# Side chains at the interface of a minibinder and alanine racemase

The starting design was a 73-residue minibinder set against a bacterial alanine racemase, possibly a single domain of the enzyme.

Target: AATDQEIQNAASLNMEELLGNYEQAQRLSVWAKQQGLTLAYHLGLNAGGMDRNGLELDSALGKQQALRMTKLLNLKLVVIMTHYAVEDEKYVRERLAVFNQQTDWIIKKAKLKREALTLHTANSFATLTVPESHLDMVRAGGVI

Starting binder: QKKIIIDGDVVRVRYKERDKGDYIINDWVFTFPKGSEAVRRFKDYIERKFNAKPKIYDKGNNTVLKARITLPQ

Co-folded model of the target and the binder:
Amino acid sequence: AATDQEIQNAASLNMEELLGNYEQAQRLSVWAKQQGLTLAYHLGLNAGGMDRNGLELDSALGKQQALRMTKLLNLKLVVIMTHYAVEDEKYVRERLAVFNQQTDWIIKKAKLKREALTLHTANSFATLTVPESHLDMVRAGGVI
Amino acid sequence: QKKIIIDGDVVRVRYKERDKGDYIINDWVFTFPKGSEAVRRFKDYIERKFNAKPKIYDKGNNTVLKARITLPQ
């Protein structure tokens, strides 16, 4: 998890933060309010099978945290994304289905506008093997 | 046509899929900004991972990468 200093350094450079837990989002929200700012952020979901990589929406706690994050002041959710743990076509298709279900739920429950969000999941492997994983944007190139 | 990010570059992508029964052929076209250093790394990835032979050429203010990928099904 990013420290308060790392969060402040990124905000001063106009960097959009990737957040995967409520506690970090809440601290960023408080800091942004103190600065009179509204900061764009990315919500990372652990839908791709990575160990401890993003918010877990398969539990009631994770669902509650997701909804609370979308309501935090001085933050603007602009991206929802995940990473895939395995370079396997079937694995990617199965985890993409999970990601789609989770994002659909968040968008509906939090009453978000789909068109205001950029959704992406695909690394280079998924981009080239599972075109339906392209969604709004992809992360191809191997270094990200 | 969609946009993707490859090593910080915004890259436009399109493809055409041909179903051959036991396998699928995807003909990919990726359009990088001119002068992109990412195009060589992406080409190398495709060659290594898929044993393919992508081609690169310049077109206007862009560098185009074309690759044929064959996938079993």
């Amino acid at each position: 998890a990013a420290t308060d200093q790392e969060i402040q350094n990124a905000a001063s450079l106009n960097m959009e933060e990737l957040l995967g837990n409520y506690e970090q989002a809440q601290r960023l929200s408080v800091w942004a309010k103190q600065q009179g700012l509204t900061l764009a952020y990315h919500l990372g979901l652990n839908a791709g099978g990575m160990d401890r990589n993003g918010l877990e929406l398969d539990s009631a706690l994770g669902k509650q945290q997701a909804l609370r994050m979308t309501k935090l002041l001085n933050l603007k959710l602009v991206v929802i994304m995940t990473h895939y743990a395995v370079e396997d076509e079937k694995y990617v298709r199965e985890r993409l289905a999970v990601f789609n279900q989770q994002t659909d739920w968040i968008i509906k429950k939090a009453k978000l506008k789909r068109e205001a969000l950029t959704l992406h999941t695909a690394n280079s492997f998924a981009t080239l093997t599972v075109p339906e994983s392209h969604l709004d944007m992809v992360r191809a190139g191997g270094v990200i | 046509q969609k946009k993707i990010i490859i090593d910080g570059d915004v890259v436009r992508v399109r493809y055409k899929e041909r179903d051959k029964g036991d396998y699928i052929i995807n003909d990919w076209v990726f359009t990088f900004p001119k002068g992109s250093e990412a195009v060589r790394r992406f080409k190398d990835y495709i060659e290594r991972k898929f044993n393919a032979k992508p081609k690169i050429y310049d077109k206007g203010n862009n560098t185009v990468l074309k690759a044929r990928i064959t996938l079993p099904q």

The binder's N-terminal loop ran alongside target V138, with I5 making backbone hydrogen bonds to V138 and A140. Binder W28, F30, F42, Y45, I46 and F50, from strand 3 and helix 1, gathered around L128 in a target helix. Nearby, binder K49 formed a salt bridge with target E87.

Every structure and effect on binding described here came from computation, not experiment. Each design was built on the baseline, the best design up to that point, and compared with it. Residues numbered above 73 always belong to the target.

## Around the target helix and A140

With L71F, predicted binding went up. Leucine at this position in strand 5 had packed against target T129, and the larger phenylalanine kept that contact while reaching E89. The ring probably covered more of this polar edge by lying against the side-chain carbons. L71F entered the baseline.

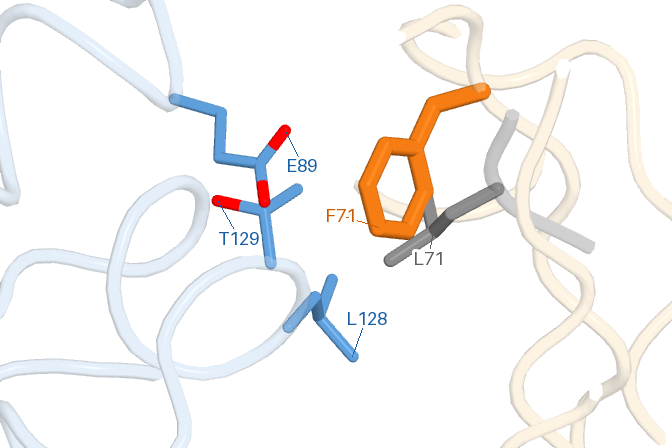
L71F near target E89, L128 and T129, with the old side chain gray, the new one orange and target residues blue. Each close-up shows one of several predicted models, with close polar atoms joined by dashes; only those that persist from model to model count as bonds in the text.

In silico, I6Y left affinity about the same. In the N-terminal loop, isoleucine had touched target V138 and A140, whereas tyrosine touched A140 and G141. Neighboring residues gained backbone hydrogen bonds to A140, but binder W28 lost its bond to L128. Gains and losses may have cancelled, and I6 stayed.

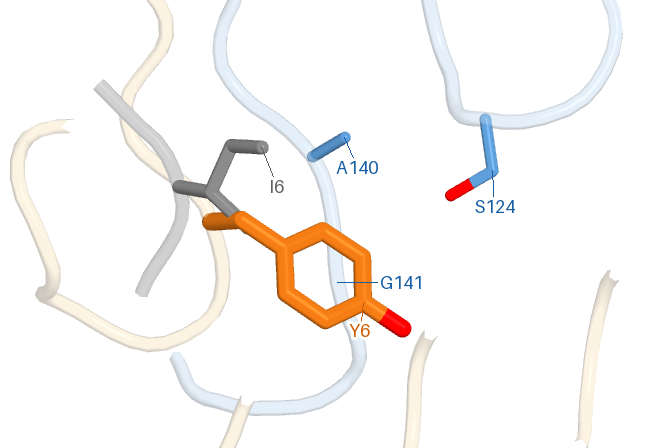
I6Y near target S124, A140 and G141, with the old binder laid onto the new pose.

For Y45L/I69L/Q73W, the model expected binding to fall sharply. Y45 in helix 1 had rested on target S124, F125 and L128, while I69 and Q73 only grazed L128 and E89, respectively. Losing the broad tyrosine ring was a plausible cause, but the complex could not be modelled reliably and no substitution was isolated. All three were dropped.

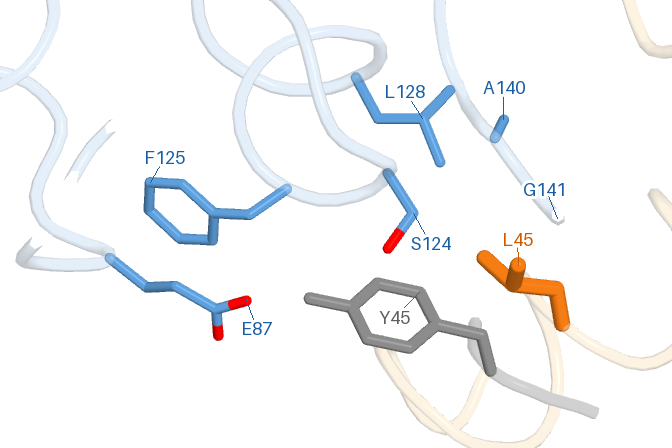
Y45L with target E87, S124, F125, L128, A140 and G141.

## Strand 3 and its surroundings

Computationally, the binder carrying N26Y bound more favorably than the baseline. The short asparagine in strand 3 had hardly reached target L128, but tyrosine packed against T129 and P131. Aromatic rings stack well on proline, which may explain the gain. N26Y joined L71F in the baseline.

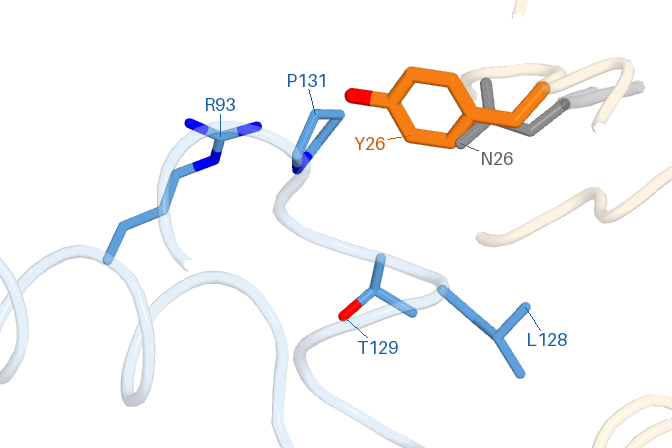
N26Y near target R93, L128, T129 and P131.

With E17A/W28Y/V39A, predicted binding went down. Binder positions 17 and 39 made no lasting target contact before or after. W28 had covered target L128, P131 and H134 and hydrogen-bonded to the L128 backbone. Tyrosine added a bond to the T127 backbone but packed only on L128. The combination was set aside.

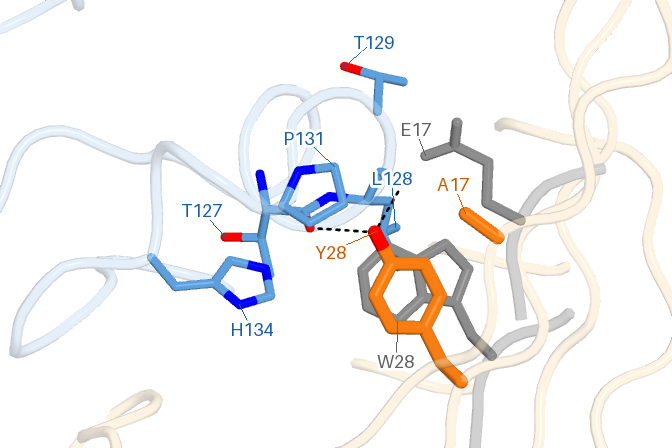
W28Y and E17A, shown with target T127, L128, T129, P131 and H134.

In silico, W28Y alone lowered affinity, so this substitution was enough to incur a penalty. Tyrosine again gained the T127 hydrogen bond and gave up P131 and H134. In this pose, the extra bond apparently did not repay the loss of tryptophan's wider surface. The baseline was unchanged.

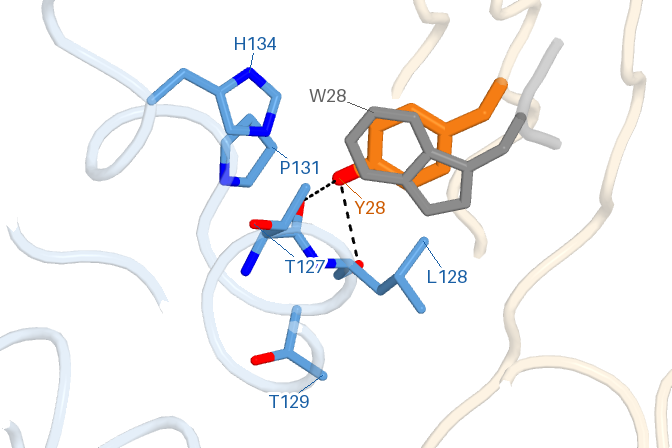
W28Y with target T127, L128, T129, P131 and H134.

For E17A/W28Y/F71L, the model expected binding to fall. Y28 held on to target P131 this time but still missed H134, and position 17 remained off the interface. Restoring leucine at 71 removed the E89 contact, and binder Y26 slipped off T129. The thinner packing fitted the earlier results, and nothing was carried forward.

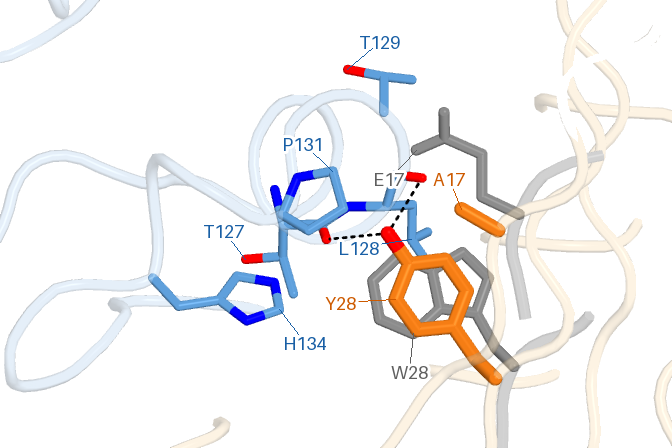
W28Y and E17A, drawn with target T127, L128, T129, P131 and H134.

Computationally, the binder carrying W28Y/V39A/R41Y bound more favorably than the baseline. Y28 hydrogen-bonded to the backbone of target T127 and L128 and packed on L128 and H134. In helix 1, A39 stayed off the interface, and Y41 just brushed G141, where arginine had made no stable contact.

The pose also shifted. Binder I5 and I6 now made backbone hydrogen bonds to target V143, while K2 released L135 and I4 left V138. This new alignment of the N-terminal loop may have supplied the gain, although this design alone could not assign it to one substitution. All three entered the baseline.

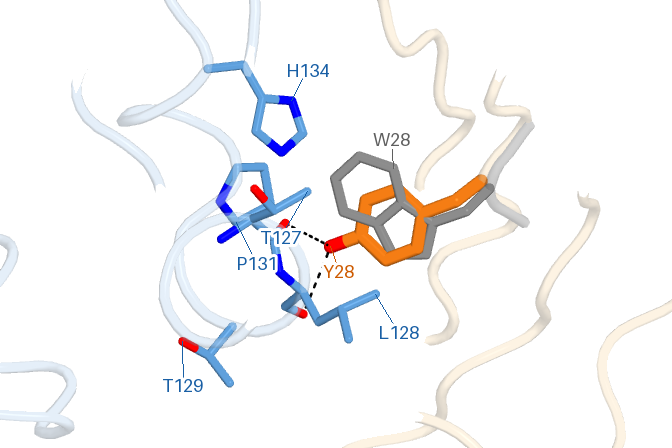
W28Y near target T127, L128, T129, P131 and H134, with the old binder laid onto the new pose.

With F32M, predicted binding went down. The phenylalanine in strand 3 had packed on target A140, whereas the flexible methionine found no consistent partner. The pose shifted, and the loop lost its bonds to V143 and regained its earlier contacts with L135 and V138. A rigid ring here may have supported the newer alignment, so F32 stayed.

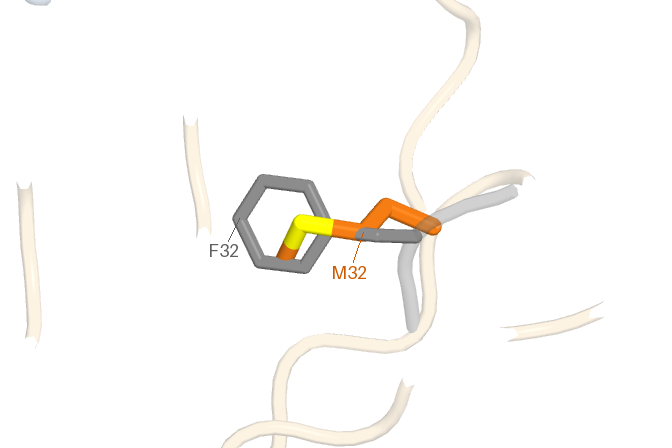
F32M with the old binder laid onto the new pose and no target residue close enough to draw.

## Helix 1 and the neighboring loop and strands

In silico, I6V/D7S/F42I lowered affinity. Binder I6 had made backbone hydrogen bonds to target V143 and I144, but in the shifted pose valine packed on V138 instead. D7 had hydrogen-bonded to H83 and touched R139, while serine only skimmed G141. F42 had spanned S124, L128, A140 and G141, of which isoleucine kept only A140. Any of these losses could have mattered, and the design was discarded.

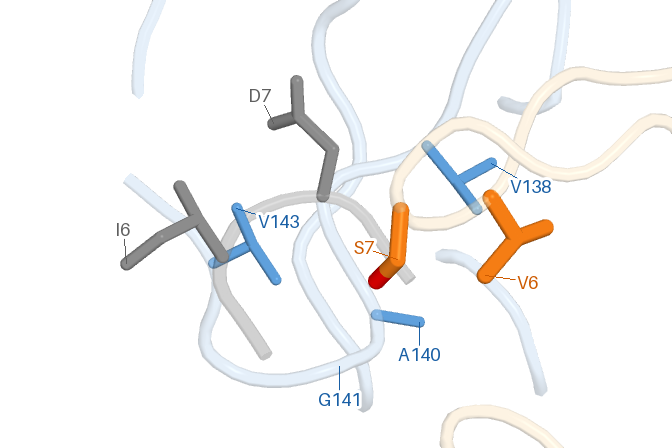
D7S and I6V near target V138, A140, G141 and V143, with the old binder laid onto the new pose.

For F42I alone, the model also expected binding to fall. Isoleucine again reached only target A140, the pose moved, and the loop's bonds to V143 disappeared. Phenylalanine seemed to bridge the target helix and the A140–G141 segment in a way the shorter, branched side chain could not. F42 was retained.

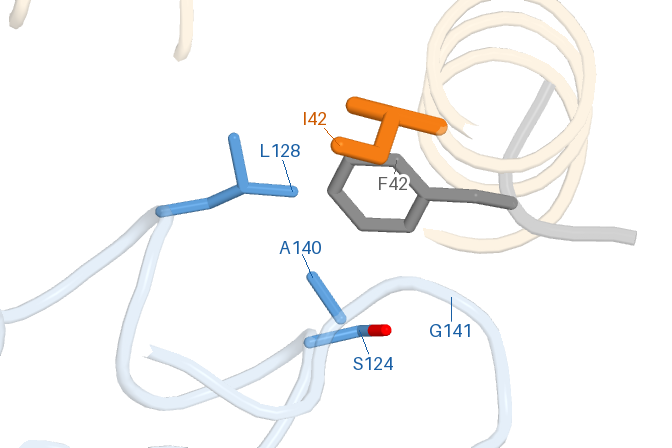
F42I with target S124, L128, A140 and G141.

Computationally, the binder carrying F50L bound far less favorably than the baseline. In helix 1, phenylalanine had covered target L128 and T129, and leucine kept only L128. The pose shifted and again lost the V143 bonds. Both residues are hydrophobic, so ring size and shape probably made the difference. F50 stayed.

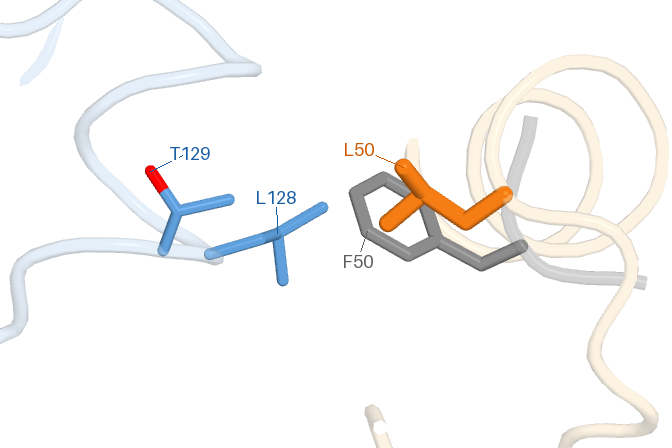
F50L beside target L128 and T129.

With Y26W, predicted binding went down. In the current pose, this strand 3 tyrosine packed on target P131, and tryptophan touched both P131 and T129. The contacts did not explain the decline, but they showed that covering more of the target need not help. Y26 was kept.

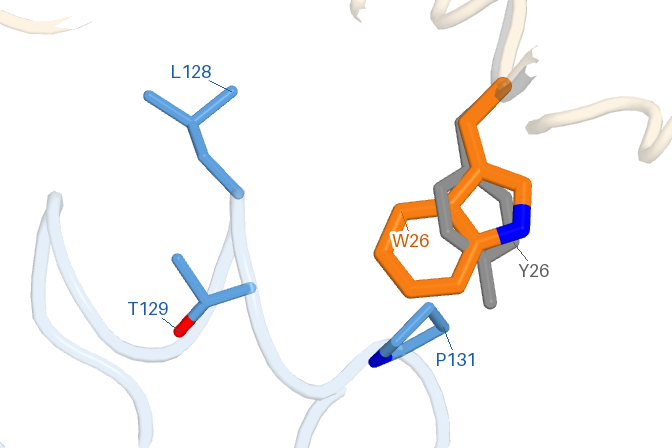
Y26W near target L128, T129 and P131.

In silico, Y41R lowered affinity sharply. Tyrosine had only brushed target G141, and arginine actually formed a hydrogen bond to its backbone. Yet the pose shifted, with the loop leaving G142 and V143 for L135, M137 and V138. This reversal isolated position 41 and suggested that tyrosine had been central to the earlier triple substitution, perhaps by favoring the loop's new alignment. Y41 remained.

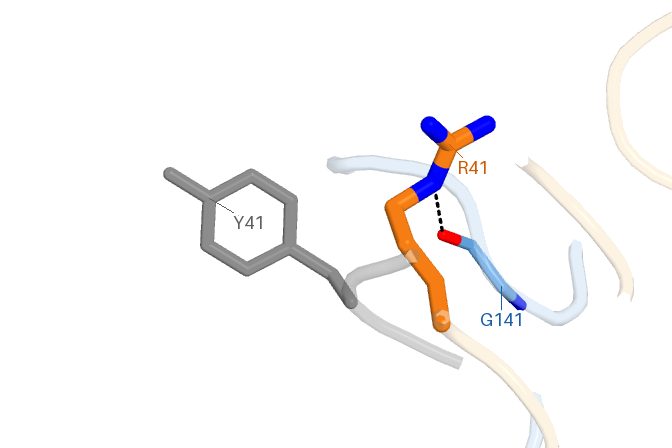
Y41R beside target G141.

For V13L, the model expected binding to fall steeply. Valine in strand 2 had packed on target H134 and V138, but leucine touched only H134, and the shifted pose lacked the V143 bonds. Compact, β-branched valine suits strands, and the longer leucine may have fitted this space poorly. V13 was retained.

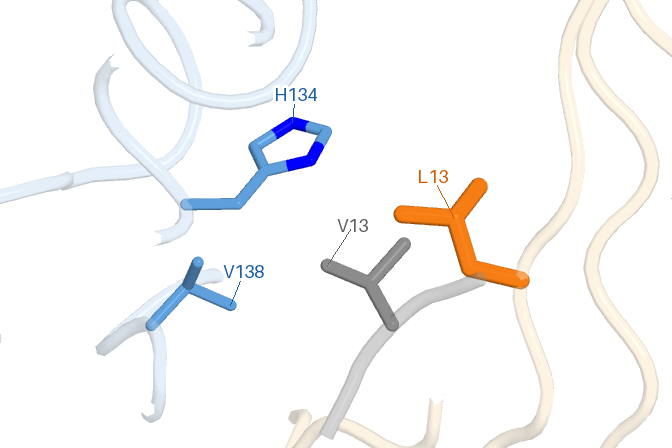
V13L with target H134 and V138.

Computationally, the binder carrying G8L/Y28L/Y45R bound far less favorably than the baseline, and no trustworthy pose emerged. G8 in the loop had lain close to target A140, G141 and G142, possibly leaving little room for leucine. Leucine at 28 could not supply tyrosine's side-chain hydrogen bonds, and arginine at 45 replaced a ring on S124 and L128 with a charge. These effects could not be separated, and none of the substitutions was kept.

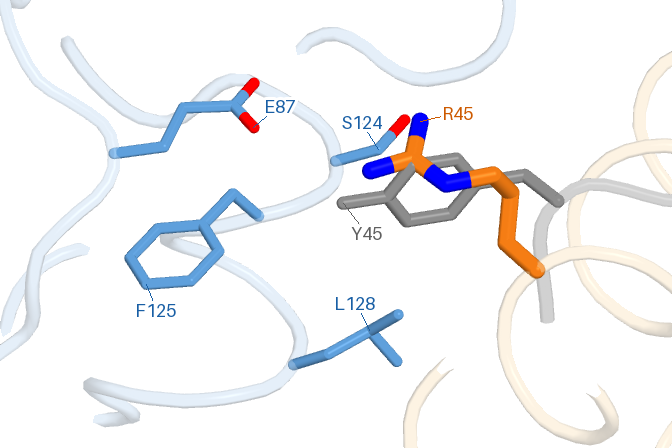
Y45R with target E87, S124, F125 and L128.

## The complete interface

The best design carried N26Y/W28Y/V39A/R41Y/L71F. Its predicted binding was far better than that of the starting design, and its interface was modelled with confidence.

Final binder: QKKIIIDGDVVRVRYKERDKGDYIIYDYVFTFPKGSEAARYFKDYIERKFNAKPKIYDKGNNTVLKARITFPQ

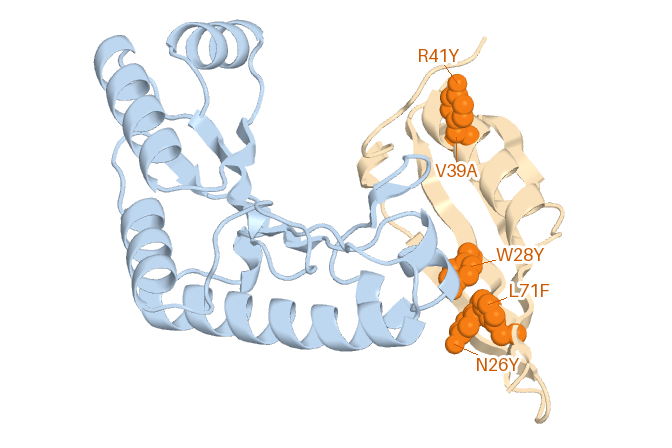
The final complex, with the target pale blue, the binder pale orange and side chains that differ from the start as orange spheres.

The predictions favored an aromatic cover over target L128 and its neighbors. Phenylalanine was preferred at binder 42 and 50, at 32 against target A140, and at 71 beside T129. Against P131, tyrosine at binder 26 outperformed both asparagine and tryptophan. Tyrosine at 28 appeared in an improved design only alongside A39 and Y41. Y45 also seemed worth keeping, although it was never replaced alone.

The predictions also favored backbone pairing along the target's V138–I144 segment, through binder I5, I6, D9 and V11, with a compact valine at 13 and tyrosine at 41. They argued against trading interface rings for aliphatic side chains, enlarging positions 13 or 26 further, or accepting one new hydrogen bond at the cost of the loop's pairing with target V143.